User: The target is an OsmC family protein from Rhodocytophaga: MNSSAKKVLVVVEKDTFTASIRTHTHSFTIDEPIEVGGNNLGPDPYEVLLGALGACTAITLRMYAANKGWPLTRISVSLAHQKIYNQDCQNCEQNSARLDNIEKVLYLEGNLSEMQLERLKIIADKCPVHKTLVAGMSITSSLAVPPV

The starting design is a 93-residue minibinder: GEEEEAIAQAYNDEFQAKFKRLRDELHEAKARARRRGPGGEARLEQLDEEQEALFEIQLQNLAAFLTGDPTEERLERILQAHDELYDAFRASQ

This is the structural model for those sequences.
């Protein structure tokens, strides 16, 4: 697999929901809770999605504050996913009374002015993962023989 | 493959060194402008704009690798943008 595209391999074995994920240099586990037949050996897929967005947000904030020399110490991002009713959404697709919403709550510690905090809030939405999720993506599926 | 990884590593070493240099020089220039008091405010505003430009370049670099699209052409454009920003900063010193 010699490609510049980012690649991840996911394997779920027979009779389990536990997923082994291999990236270029790391591995980790995703699973389901016991209540739905999983083994609870890792976070569920949506928790990992939220974690990826939160991490990207915090890294982006760290980068910006370092560039400005701002004394941003701890960054905490709390994320929640929920369905919301279409009536309050300007960008909702048709045929849906509910849509997916991700709330990000930023806890920014440091000797920062109100102007600095407001700027950091704006910067939080510039992270590449945030941009990708908001823009959406093309997702396709194909079948292949297993790789060696 | 290994050749692509070596090229990406060489690029990253160059980018990080240049980025650190300009970031540090911008911090120092802001410190000097602050010591001038009211006479330094126009310079501080200019330096803030250059810091914003440097952040945008850093974000482009992050996005190239994070999205898995660090083509040679893209990376060359990022380095070009950085070199142009550095030259503009130095000319204004």
């Amino acid at each position: 697999m010699n490609s510049s595209a980012k690649k991840v391999l996911v394997v779920v074995e027979k009779d389990t929901f536990t997923a082994s994920i291999r990236t270029h240099t790391h591995s980790f586990t995703i699973d389901e809770p016991i209540e739905v037949g999983g083994n609870n050996l890792g976070p569920d897929p949506y928790e990992v999605l939220l974690g990826a967005l939160g991490a990207c947000t915090a890294i982006t904030l760290r980068m910006y504050a370092a560039n400005k020399g701002w004394p941003l110490t701890r960054i905490s991002v709390s994320l929640a996913h929920q369905k919301i009713y279409n009536q309050d959404c300007q960008n909702c697709e048709q045929n849906s009374a509910r849509l997916d919403n991700i709330e990000k709550v930023l806890y920014l510690e440091g000797n920062l002015s109100e102007m600095q905090l407001e700027r950091l809030k704006i910067i939080a939405d510039k992270c590449p993962v945030h941009k990708t999720l908001v823009a959406g993506m093309s997702i396709t599926s194909s079948l292949a023989v297993p790789p060696v | 493959g290994e050749e692509e990884e070596a090229i990406a590593q060489a690029y990253n070493d160059e980018f990080q060194a240049k980025f650190k240099r300009l970031r540090d020089e911008l911090h120092e220039a802001k410190a000097r402008a602050r010591r001038r008091g009211p006479g330094g405010e126009a310079r501080l505003e200019q330096l803030d704009e250059e810091q914003e430009a440097l952040f945008e370049i850093q974000l482009q670099n992050l996005a190239a690798f994070l999205t898995g699209d660090p083509t040679e052409e893209r990376l060359e454009r990022i380095l070009q943008a950085h070199d142009e920003l550095y030259d503009a900063f130095r000319a204004s010193q």

Where do they meet?

Expert: Mostly along the binder's second helix. Its F55 rests against target M63, Y64 and I123, while its L59, L62, A63 and L66 gather around target P128. Binder D48, E52 and E56 form salt bridges with the target's basic K68, R119 and K126. All structures and outcomes here are computed predictions, not measurements.

User: In the first round, what would you expect from E14L?

Expert: Expect roughly unchanged binding. Neither glutamate nor leucine makes steady target contact from this spot in the binder's first helix, so the charge seems to matter little. The starting design remains the current lead.

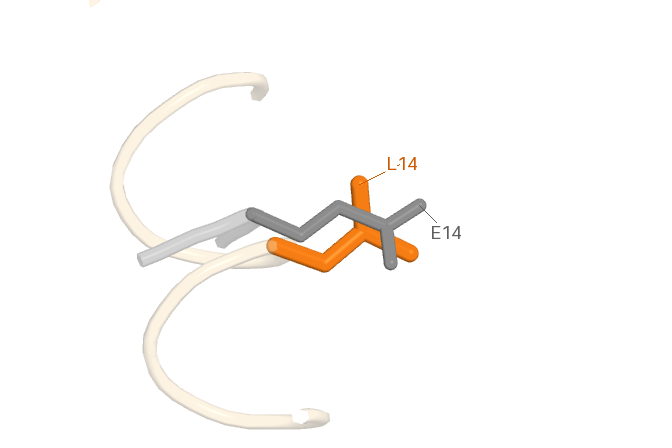
E14L, with the old side chain gray and the new one orange; target residues, blue in close-ups, are too distant to be drawn. Only one of the repeated predictions is pictured each time, with dashes for its possible hydrogen bonds; the discussion ignores those that don't recur across predictions.

User: Would H27D/F55N hurt how this binder sticks to the target?

Expert: Yes, it's predicted to hurt badly. In the current lead, H27 on the first helix hydrogen-bonds to the backbone of target A66 and N67, and binder F55 covers a hydrophobic patch. The variant cannot be placed reliably, so its contacts are unknown. Aspartate cannot donate hydrogen bonds as histidine does, and asparagine is a small, polar replacement for a phenyl ring. Either could be responsible, and neither is kept.

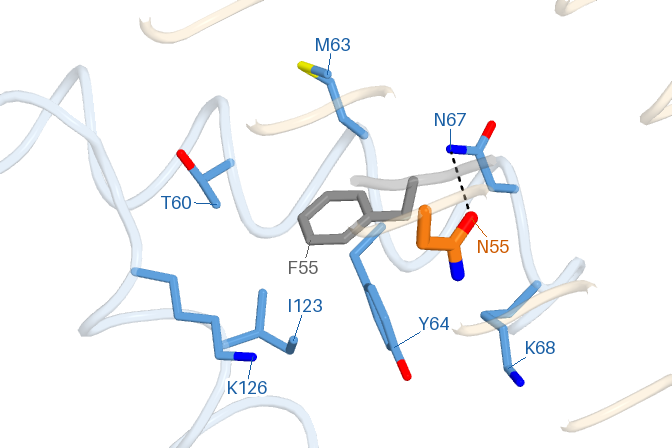
F55N amid target M63, Y64, N67 and I123.

User: Would the R23I variant bind less well than the current lead?

Expert: No, about as well, by prediction. Arginine on the binder's first helix only grazes target A66 and N67. Isoleucine settles against that same N67, but the contact brings no evident benefit, so R23 stays.

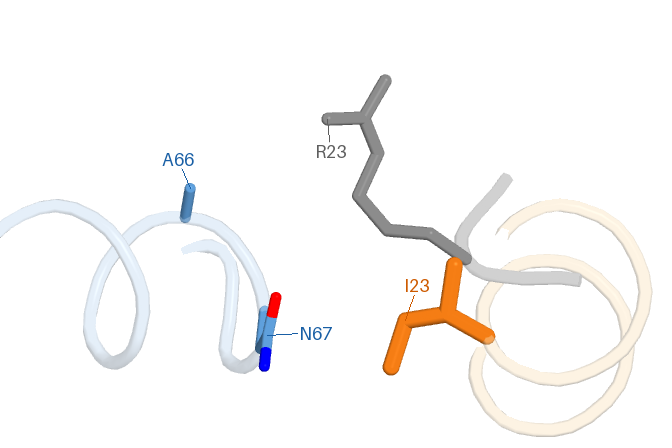
R23I beside target A66 and N67.

User: After F55M/D69Y, how well does this binder bind?

Expert: Far less well than before, the prediction says. Binder F55 reaches target M63, Y64 and I123, whereas methionine keeps only Y64. Binder loop position 69 has no steady contact either way. New hydrogen bonds, from binder E4 to target S3 and binder Q51 to target K68, don't compensate. Flexible methionine plausibly fills the patch less well than a broad ring, though D69Y may share the blame. Both are dropped.

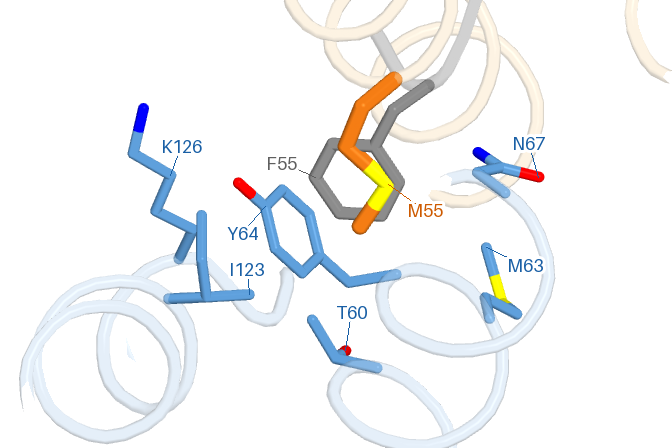
F55M with target M63, Y64, N67 and I123.

User: Does E4Y cost us anything in binding?

Expert: No cost is predicted; binding holds. Near the start of the binder's first helix, glutamate brushes target S3. Tyrosine instead lies against target S4, as does binder P70 in this variant. This peripheral packing appears to add little, and the substitution isn't kept.

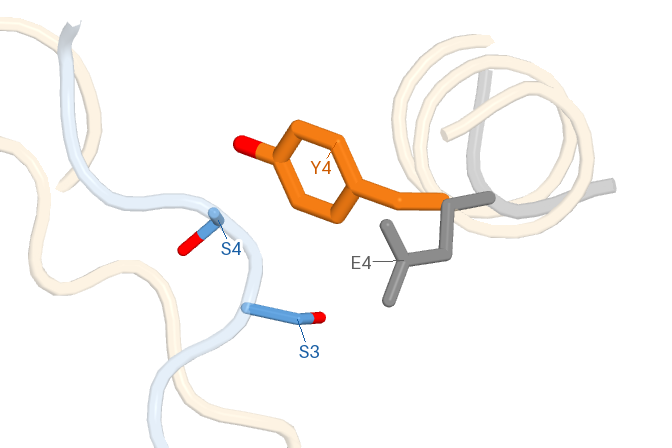
E4Y near target S3 and S4.

User: What would you expect if P70A were applied?

Expert: Expect stronger binding, probably. Proline and alanine in this binder loop both just skim target S4, so the contacts don't explain the gain. Removing proline's backbone constraint may let the loop settle more comfortably. P70A joins the current lead.

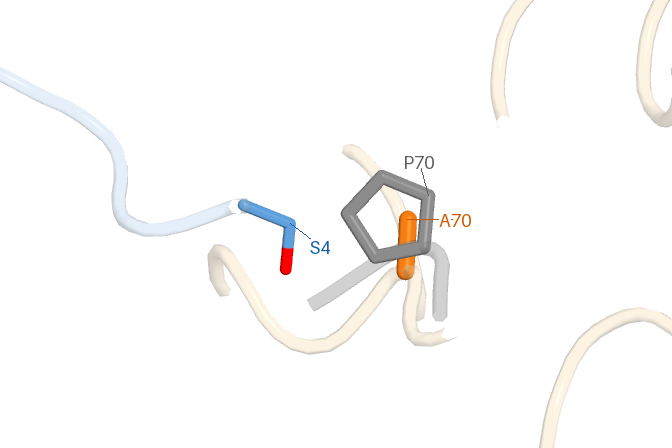
P70A next to target S4.

User: Would E52L/Q58M hurt binding?

Expert: Yes, it's predicted to hurt severely. Both sit on the binder's second helix. E52 forms salt bridges with target K68 and R119, and both packs against and hydrogen-bonds to target Y64. Binder Q58, in the starting design, touches target M63 and hydrogen-bonds to target N67. No dependable bound arrangement emerges for the variant. Leucine and methionine cannot reproduce those polar interactions, a likely explanation, but their effects can't be separated. Neither carries forward.

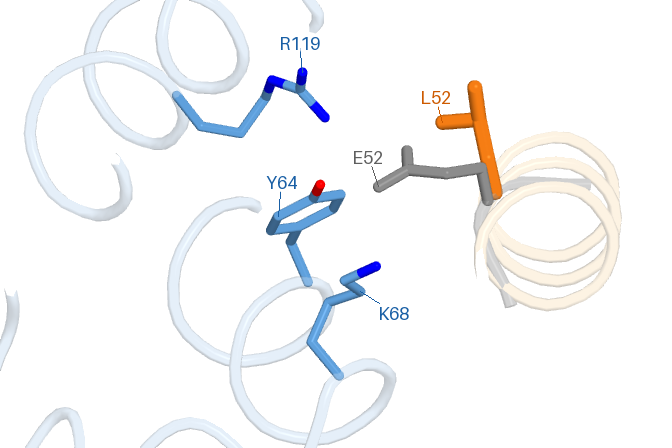
E52L facing target Y64, K68 and R119.

User: Would the L66I variant bind less well than the current lead?

Expert: No, it's modelled to bind about as well. At the end of the binder's second helix, either isomer rests on target P128, suggesting that this hydrophobic contact tolerates different branching. Leucine stays.

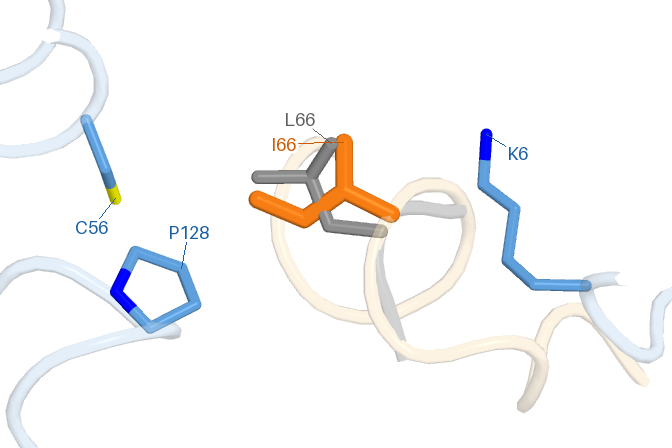
L66I with target K6, C56 and P128.

User: After N12D/L47I, how well does the binder bind?

Expert: Better than before, according to the prediction. Neither position 12 on its first helix nor 47 on its second touches the target steadily, before or after. Elsewhere, binder K30 gains a hydrogen bond to the backbone of target K68. A subtle shift of the helices might account for that, but neither substitution can be credited alone. Both join P70A in the current lead.

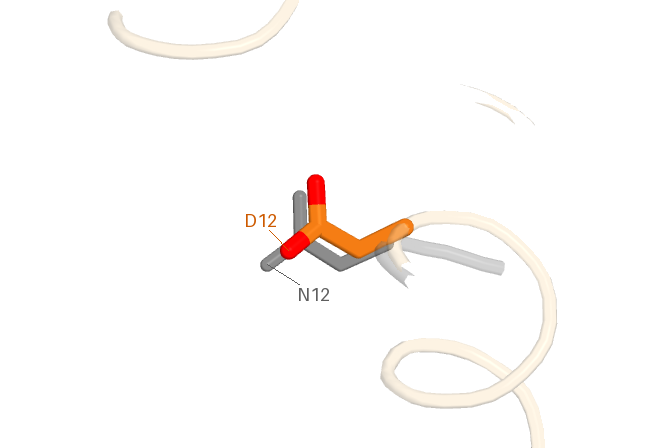
N12D, with no target residue near enough to be drawn.

User: Does Q58Y cost us anything?

Expert: Yes, some predicted binding is lost. Tyrosine on the binder's second helix leans on target M63, as glutamate's amide relative glutamine does before it, but nearby binder L62 moves off that methionine and onto target P128. The bulkier ring may disturb its neighbor's packing. Q58 is retained.

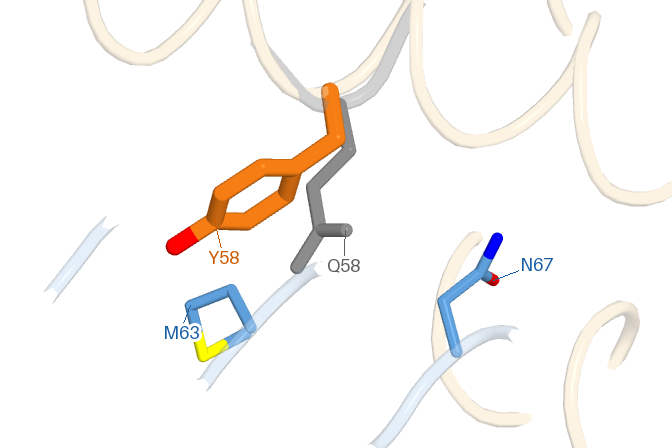
Q58Y beside target M63 and N67.

User: What would you expect from L62F in this round?

Expert: Expect stronger binding. In the current lead, this second-helix leucine contacts only target M63. Phenylalanine keeps that contact and extends to target I59 and P128. The larger ring seems to span a nonpolar surface that leucine covers only partly. L62F enters the current lead.

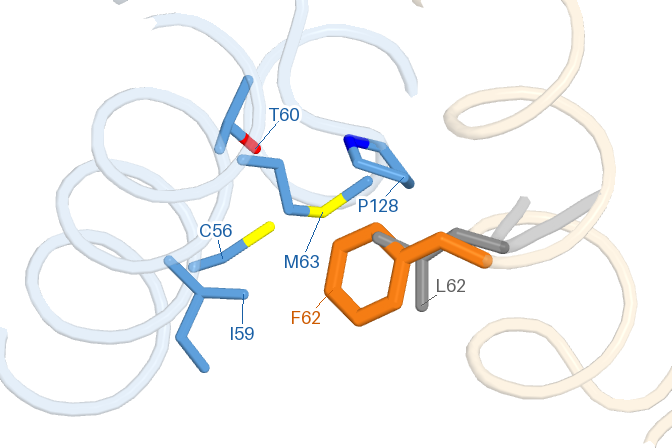
L62F among target I59, M63 and P128.

User: Would E4H hurt how the binder sticks?

Expert: No, the prediction shows no real effect. Binder E4 now sits against target S3 and hydrogen-bonds to it, and histidine does the same. Either polar side chain can apparently partner the serine, and E4 stays.

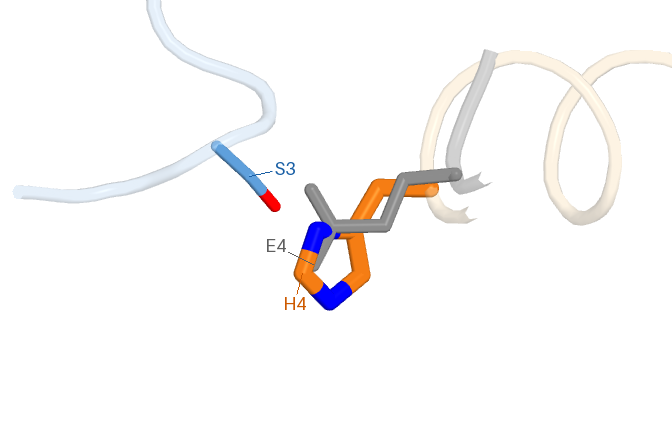
E4H alongside target S3.

User: Would the E56G variant bind less well than the current lead?

Expert: No, it's expected to bind about as well. Glutamate on the binder's second helix forms a salt bridge with target K126, while glycine has no steady contact. That bridge looks dispensable, perhaps because water competes for the charges. With nothing gained, E56 remains.

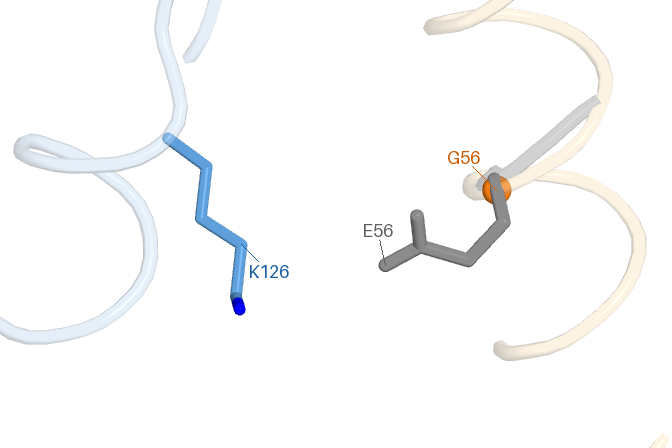
E56G opposite target K126.

User: After E4K, how well does it bind?

Expert: About as well as before, by prediction. Lysine gives up glutamate's hydrogen bond to target S3 and scarcely reaches that residue. Together with tyrosine and histidine, this charge reversal suggests that binder position 4 is permissive. The current lead is unchanged.

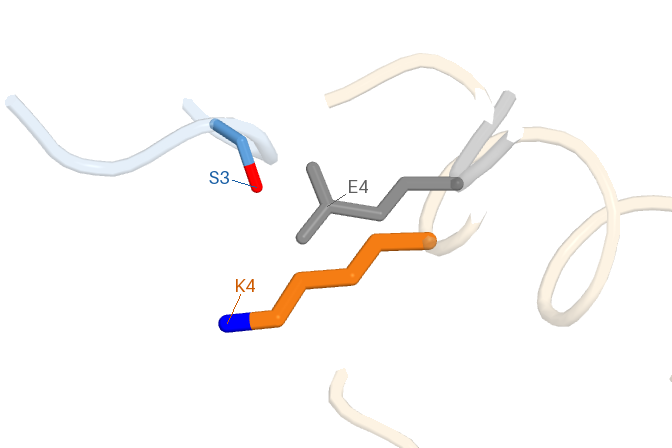
E4K near target S3.

User: Does E5D cost us any binding?

Expert: No, computed binding holds. On the binder's first helix, glutamate grazes target H24 and the shorter aspartate grazes target S3. Both contacts seem too faint to matter, and the substitution is left out.

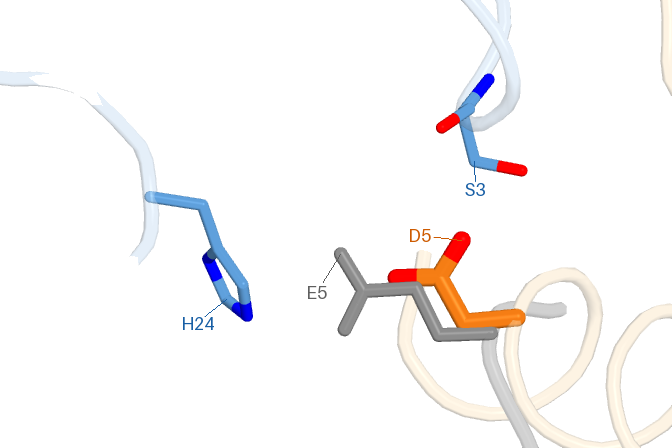
E5D with target S3 and H24.

User: Which design comes out best overall?

Expert: The one carrying N12D/L47I/L62F/P70A, which has a confidently modelled interface and is predicted to bind far better than the start: GEEEEAIAQAYDDEFQAKFKRLRDELHEAKARARRRGPGGEARLEQIDEEQEALFEIQLQNFAAFLTGDATEERLERILQAHDELYDAFRASQ

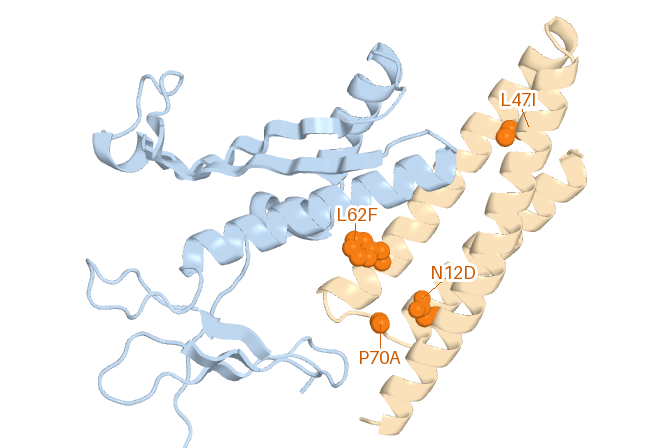
The final complex, with the target pale blue, the binder pale orange and side chains that differ from the start as orange spheres.

User: What does this target want from a binder?

Expert: The predictions favor a helix that lays broad hydrophobic side chains around target M63: binder F55 toward target Y64 and I123, and binder F62 toward target I59 and P128. Leucine or isoleucine suits binder position 66. Around that core, they favor keeping acidic E52 against target K68 and R119, and the hydrogen-bond donors H27 and Q58 near target N67. The evidence for binder H27, E52 and F55 comes only from paired substitutions, so it is less direct than that for F62.

They also favor alanine at binder position 70 and the N12D/L47I pair, apparently through indirect effects. Binder positions 4, 5, 14, 23 and 56 tolerate the substitutions tried, without gain. The predictions argue against tyrosine at binder position 58 and, more tentatively, against removing the ring at 55, putting an acid at 27, or making 52 and 58 nonpolar together.